# A Helical Minibinder Against a Clostridial DUF3788 Protein

A tryptophan sat on a strand of the target, with methionines for company, a leucine-bearing loop to one side, and lysines and arginines nearby. This was our site, on a DUF3788 domain-containing protein from Clostridia. All the structures and binding outcomes here came from computation, and none was measured.

The target sequence: MNWNELFDSGNQPDMEQIGDYVASSLWDDLCSHLEQEYKTVPKIEYSRCSMQPGWNVKYKKGGRALCTLYPAEGYYTCMVSIGSREAVEAEMLLEACTRYVKELYHNAGCLNGSRWLMIDVTDGDILTDVMELIGTRVQKKAGVAGKAAL

The starting binder, of 92 residues: PSELRRKFEELKEKFLRAAEGDSEYEKAIAEVFEEAERIFEDPDDDAAEADFEEFLFQLQMILQRRPGVFRRIESRLDDFLEEFREYLERRR

Backbone model:
């Protein structure tokens, strides 16, 4: 049974049900990383947009999206936005990314300075790339860390 | 603000006109623009930037599926998106 048949708009899943459907440790690893690293919580939303319908999981921090997760059976797709503010950092990180992620970035269309990577997370190397790219979405506060603690 | 809203509605109409005769795209366009209206409902909401980013993503999904169909509105789209982004940045 596919995702949209199991959980239609009137039948919202919880995170445990989503994790059971995805059935991949890579899902648990990413969700735990985002929640612990960025002190954020998932939001389960239903998209009525016919191009990407169904329940998905969004993570945000500081008013900015970190990613959107689309469940599938045995894996998931992680959408990461790379806008003009983070593009230089993201392009530097791409040098160490998998060929798969590099190709997604180079083939992605650009709108208003932004690209969207629809990354199928199927192994640990891809997961590492996802975590690195999501990190570019978080604004780093220079001059606050460490100095005030002394 | 009312000028930005007017341009938003004009852009929506241009997209719908470009998709005329393709009900799947007409529906998708209406849904994307309807979702984006919540940015105007609470302009001070911390989620406004994320809502704008979602609008851009959904527009890109429409554009990339039929890239030639929307070529005539690209300049107007680029101008609008810059104004909308500037509006959101001024609110922060």
């Amino acid at each position: 049974m596919n995702w949209n048949e199991l959980f239609d708009s009137g039948n919202q899943p919880d995170m445990e049900q989503i994790g059971d459907y995805v059935a991949s440790s890579l899902w648990d690893d990413l969700c735990s990383h985002l929640e612990q690293e960025y002190k954020t919580v998932p939001k389960i939303e239903y998209s009525r947009c016919s191009m990407q319908p169904g329940w998905n999981v969004k993570y945000k921090k500081g008013g900015r999206a970190l990613c959107t997760l689309y469940p599938a059976e045995g894996y998931y797709t992680c959408m990461v936005s790379i806008g003009s503010r983070e593009a230089v950092e993201a392009e530097m990180l791409l040098e160490a990314c998998t060929r798969y992620v590099k190709e997604l970035y180079h083939n992605a269309g650009c709108l208003n300075g932004s690209r969207w990577l629809m990354i199928d997370v199927t192994d640990g190397d891809i997961l590492t790339d996802v975590m690195e790219l999501i990190g570019t979405r978080v604004q780093k506060k220079a001059g606050v860390a460490g100095k005030a603690a002394l | 603000p009312s000028e930005l809203r007017r341009k938003f509605e004009e852009l929506k109409e241009k997209f719908l006109r470009a998709a005329e005769g393709d009900s799947e795209y007409e529906k998708a366009i209406a849904e994307v623009f309807e979702e984006a209206e919540r940015i105007f409902e609470d302009p001070d909401d911390d989620a406004a930037e994320a809502d704008f980013e979602e609008f851009l993503f959904q527009l890109q999904m429409i554009l990339q599926r039929r890239p030639g169909v929307f070529r005539r509105i690209e300049s107007r789209l680029d101008d609008f998106l810059e104004e909308f982004r500037e509006y959101l940045e001024r609110r922060r």

The binder's third helix lay across the target's Trp116, its second faced the loop around Met51, and its fourth met Leu111 and Asn112. We compared each mutant with the reference, meaning the best design up to that point.

## The third helix and its neighbors

With E53K and E82L together, predicted affinity was far lower. The binder's Glu53 had formed salt bridges with the target's Arg64 and Arg137, whereas lysine found no lasting partner. On the fourth helix, Glu82 had only grazed the target's Asn112, and leucine made no stable contact. The binder shifted, and its Glu49 lost hold of Arg64 and Arg85. A positive charge among arginines was the likely cause, although the mutations were not separated.

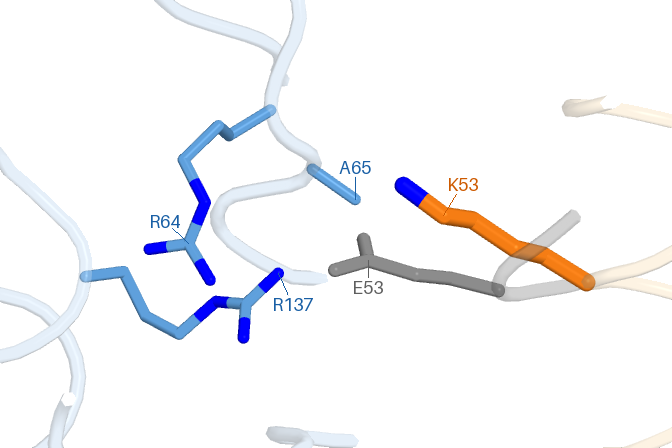
E53K near the target's Arg64, Ala65 and Arg137, with the old side chain in gray, the new in orange and target residues in blue. Only one of the repeated predictions is pictured each time, with dashes for its possible hydrogen bonds; the text goes by what most predictions agree on, which may be fewer bonds.

The pair E53D and Q58F came out ahead in the prediction and became the reference. Aspartate kept the negative charge at 53 but, being shorter, only brushed the target's Ala65, Ser81, Trp116 and Arg137 in this model. At 58, phenylalanine retained glutamine's contact with the target's Cys49 and reached Gln52 as well. The ring's broad surface may have helped, but we could not divide the credit.

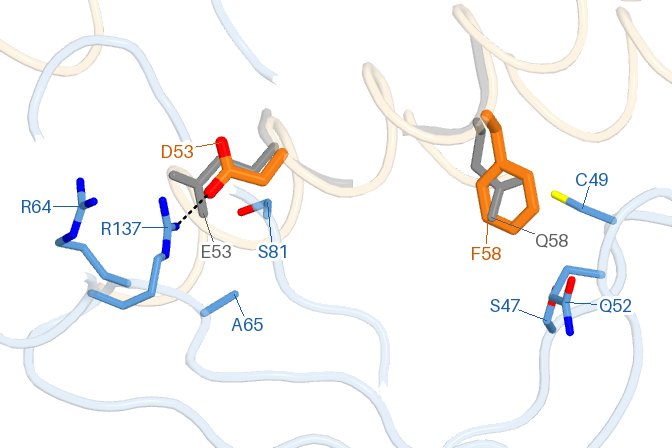
E53D and Q58F among target residues including Cys49, Gln52, Arg64 and Arg137.

Combining E35Y and L56Y was computed to be highly unfavorable. Glu35, on the second helix, had rested against the target's Cys49, and Leu56 against Leu111 and Trp116. The mutant could not be placed with confidence, leaving no new contacts to read. Perhaps tyrosine was too bulky for the leucine's space, but either mutation could have been responsible.

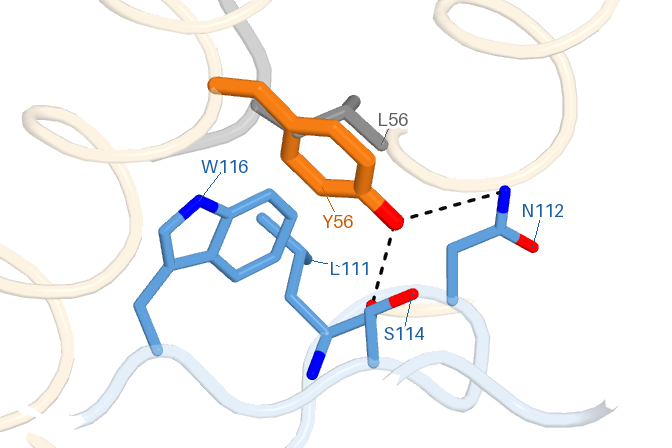
L56Y beside the target's Leu111, Asn112, Ser114 and Trp116.

## Around Leu111 and Trp116

Q60M left predicted affinity about where it was, so the reference stayed. The binder's Gln60 lay against the target's Leu111 and Trp116. Methionine, flexible and less polar, kept those partners and added Gly109 and Cys110, to no evident advantage.

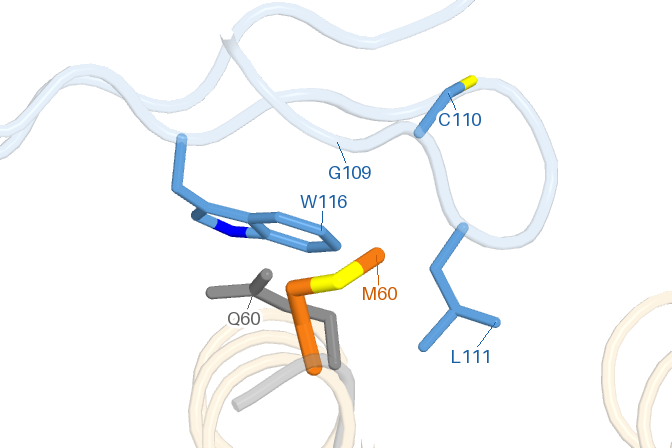
Q60M with the target's Gly109, Cys110, Leu111 and Trp116.

Q60S also finished level in the prediction. Even the small serine touched Leu111 and Trp116, which suggested that glutamine's length and amide contributed little here.

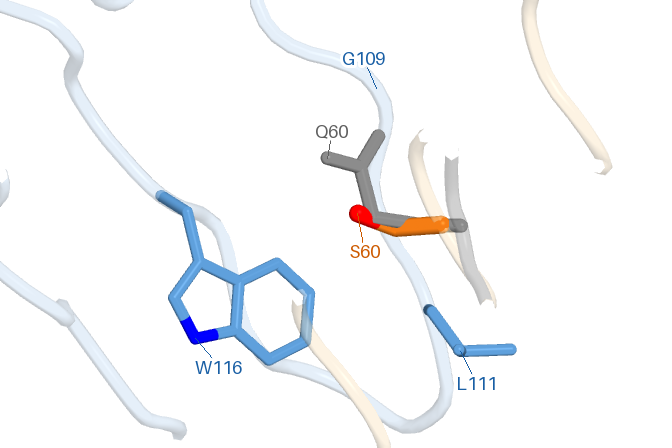
Q60S with the target's Gly109, Leu111 and Trp116.

## The Met51 and Asn112 flanks

I62A with R85K was computed to be neutral. Alanine still touched the target's Met51, as isoleucine had, though the binder's Ala28 lost that contact. On the fourth helix, lysine skimmed the target's Asn112 just as arginine had. Neither original side chain appeared essential.

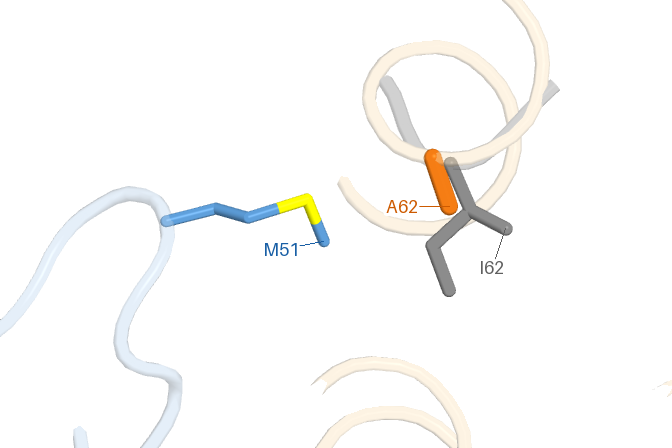
I62A next to the target's Met51.

Pairing R85K with E82N was likewise expected to leave affinity unchanged. The binder's Glu82 and Arg85 had been only marginally in contact with Asn112, and both replacements hydrogen bonded to it. Such bonds at an interface's edge often just replace bonds to water, which may explain why they earned nothing.

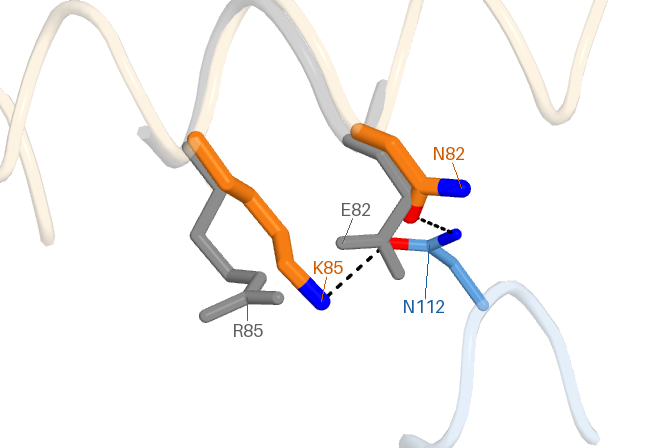
R85K and E82N around the target's Asn112.

For D78N with E82N, the prediction was another tie. Asn82 again hydrogen bonded to the target's Asn112, while position 78 traded a glancing contact with Leu111 for one with Asn112. Removing these negative charges from the fourth helix seemed to matter little, and none of these flank mutations was kept.

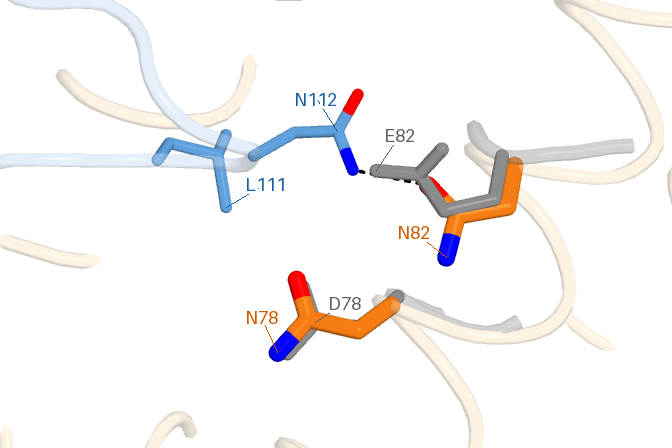
D78N and E82N facing the target's Leu111 and Asn112.

## The Arg48 loop

E35M was expected to enhance affinity, and it joined E53D and Q58F in the reference. Where glutamate had touched the target's Cys49, methionine lay against Arg48. The binder's Asp51 and Glu54 gained salt bridges to that arginine, and Leu56 picked up the target's Asn112. One reading was that methionine supported the arginine's hydrocarbon stem while leaving its charged tip to the third helix.

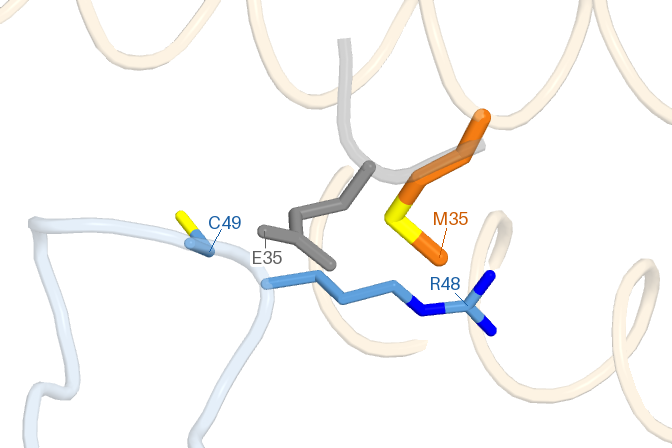
E35M beside the target's Arg48 and Cys49.

## The Leu111 loop and the central strands

L81A made no appreciable difference to predicted affinity and was not retained. The binder's Leu81 had touched Leu111 and Asn112, and alanine kept only Asn112. The second helix gained contacts with the target's Arg48, Cys49 and Met51, while the salt bridges to Arg48 disappeared, as did one that the reference's Asp53 made with Arg137. Either these changes offset each other, or the bridges mattered less than they appeared to.

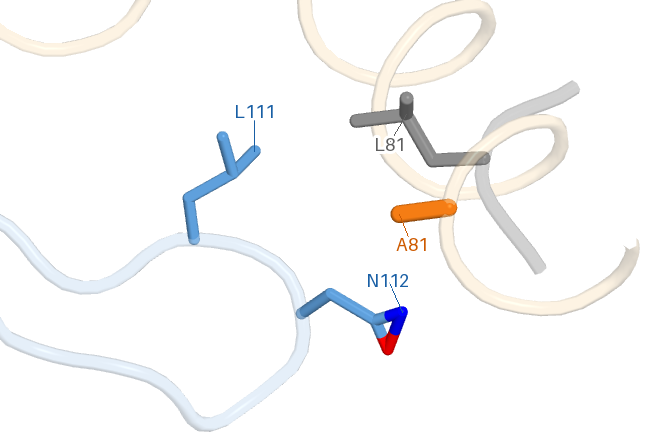
L81A opposite the target's Leu111 and Asn112.

Q60I came out even with the reference in the prediction. Like methionine, isoleucine added Gly109 and Cys110 to glutamine's partners, Leu111 and Trp116. Nearby, the binder's Asp53 exchanged its salt bridge to Arg137 for hydrogen bonds to Ser81 and Trp116, and its Leu63 left Leu111. The contacts were rearranged without apparent gain.

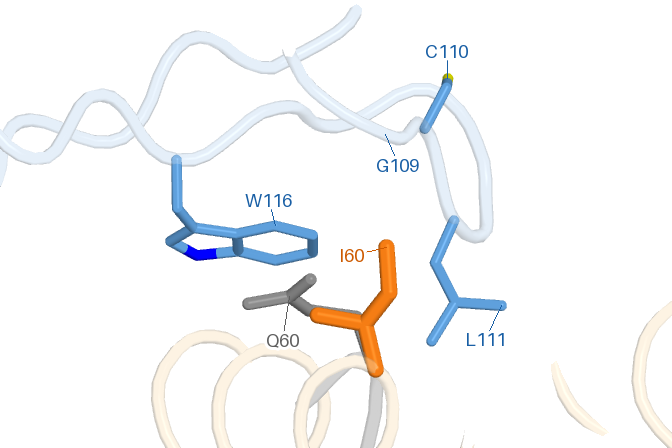
Q60I against the target's Gly109, Cys110, Leu111 and Trp116.

Predicted affinity was lower with F57Q. The binder's Phe57 had nestled among the target's Gln52, Met79, Trp116 and Met118. Glutamine still touched Met79 and Trp116 and hydrogen bonded to Tyr70, but it lost Gln52 and Met118. Presumably that polar bond could not make up for removing an aromatic ring from a largely hydrophobic pocket.

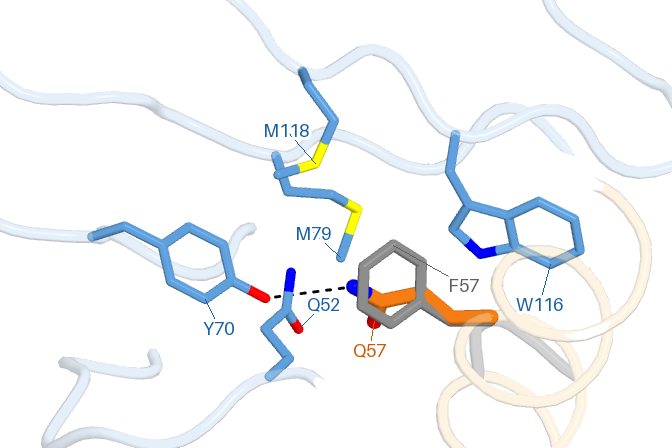
F57Q amid the target's Gln52, Tyr70, Met79, Trp116 and Met118.

## Around the rim

D46T was computed to be neither favorable nor unfavorable. In this binder loop, aspartate and threonine alike made only faint contact with the target's Gly63. Elsewhere the binder's Met35 and Ala50 gained some packing, and Asp51 lost its salt bridge to Arg48. Position 46 seemed too peripheral to count for much.

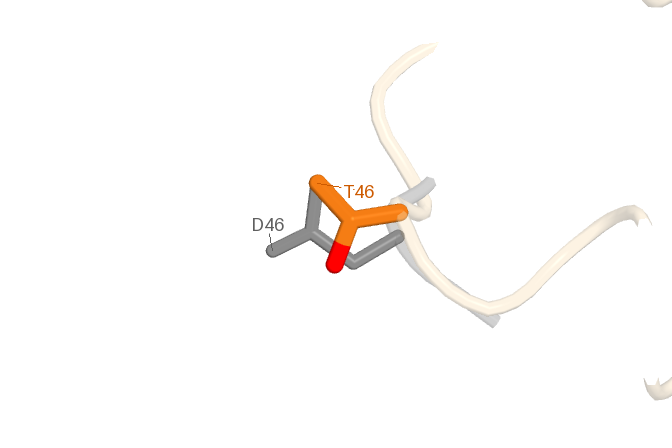
D46T, with no target residue near enough to be drawn.

E31M came out behind in the prediction. The binder's Glu31 had lain against the target's Cys49 and Ser50, hydrogen bonding to the serine, including its backbone. Methionine could not supply those bonds and settled against Arg48 and Cys49 instead. Arg48 in turn lost its contacts with the binder's Met35, Asp51 and Glu54. The carboxylate at 31 thus appeared to anchor this loop.

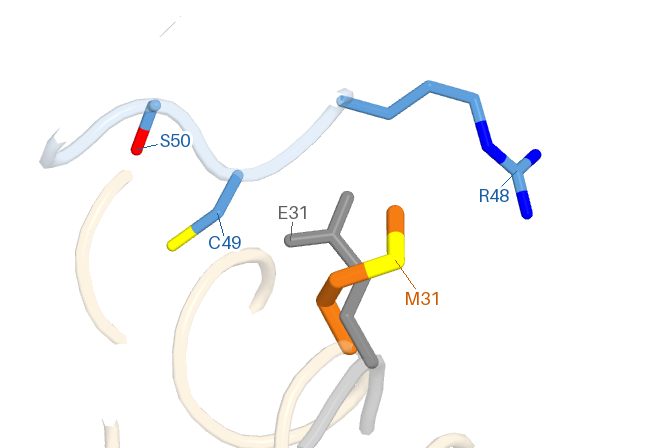
E31M alongside the target's Arg48, Cys49 and Ser50.

With Q60F and I73L, predicted affinity was essentially unchanged, and the reference stood. Phenylalanine added the target's Gly109 to the existing contacts with Leu111 and Trp116. Neither isoleucine nor leucine at 73, on the fourth helix, held any contact with the target. Position 60 evidently had room even for a ring.

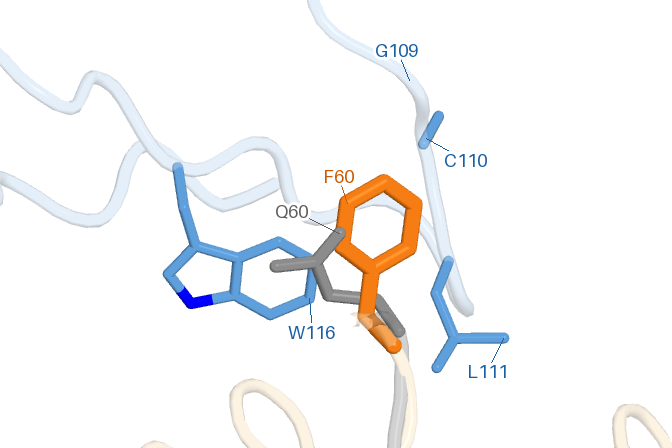
Q60F with the target's Gly109, Cys110, Leu111 and Trp116.

## The whole interface

The best design carried E35M, E53D and Q58F. Its predicted affinity was higher than that of the starting binder, and its interface was modelled with confidence.

The final sequence: PSELRRKFEELKEKFLRAAEGDSEYEKAIAEVFEMAERIFEDPDDDAAEADFDEFLFFLQMILQRRPGVFRRIESRLDDFLEEFREYLERRR

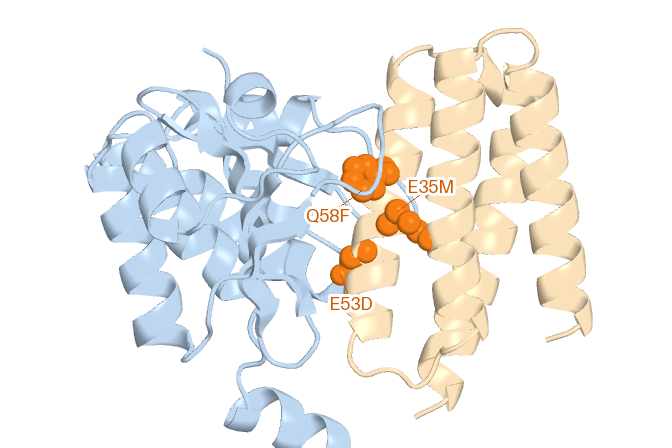
The final complex, with the target in pale blue, the binder in pale orange and the side chains that differ from the start as orange spheres.

So what did this target want? The predictions favored an aromatic ring at binder position 57, against Met79, Trp116 and Met118, with leucine beside it at 56. Along the target's loop from Arg48 to Gln52, they favored a hydrogen-bonding glutamate at 31 and methionine at 35. Phenylalanine at 58 and aspartate at 53 were favored as a pair, the latter belonging to an acidic stretch, with 49, 51 and 54, that faced the target's arginines and lysines.

The predictions argued against glutamine at 57 and methionine at 31. They also warned against lysine at 53 and tyrosine at 35 or 56, though these appeared only in double mutants. Position 60 accepted small, large, polar and nonpolar side chains, and neither extra packing there nor extra hydrogen bonds to Asn112 raised predicted affinity.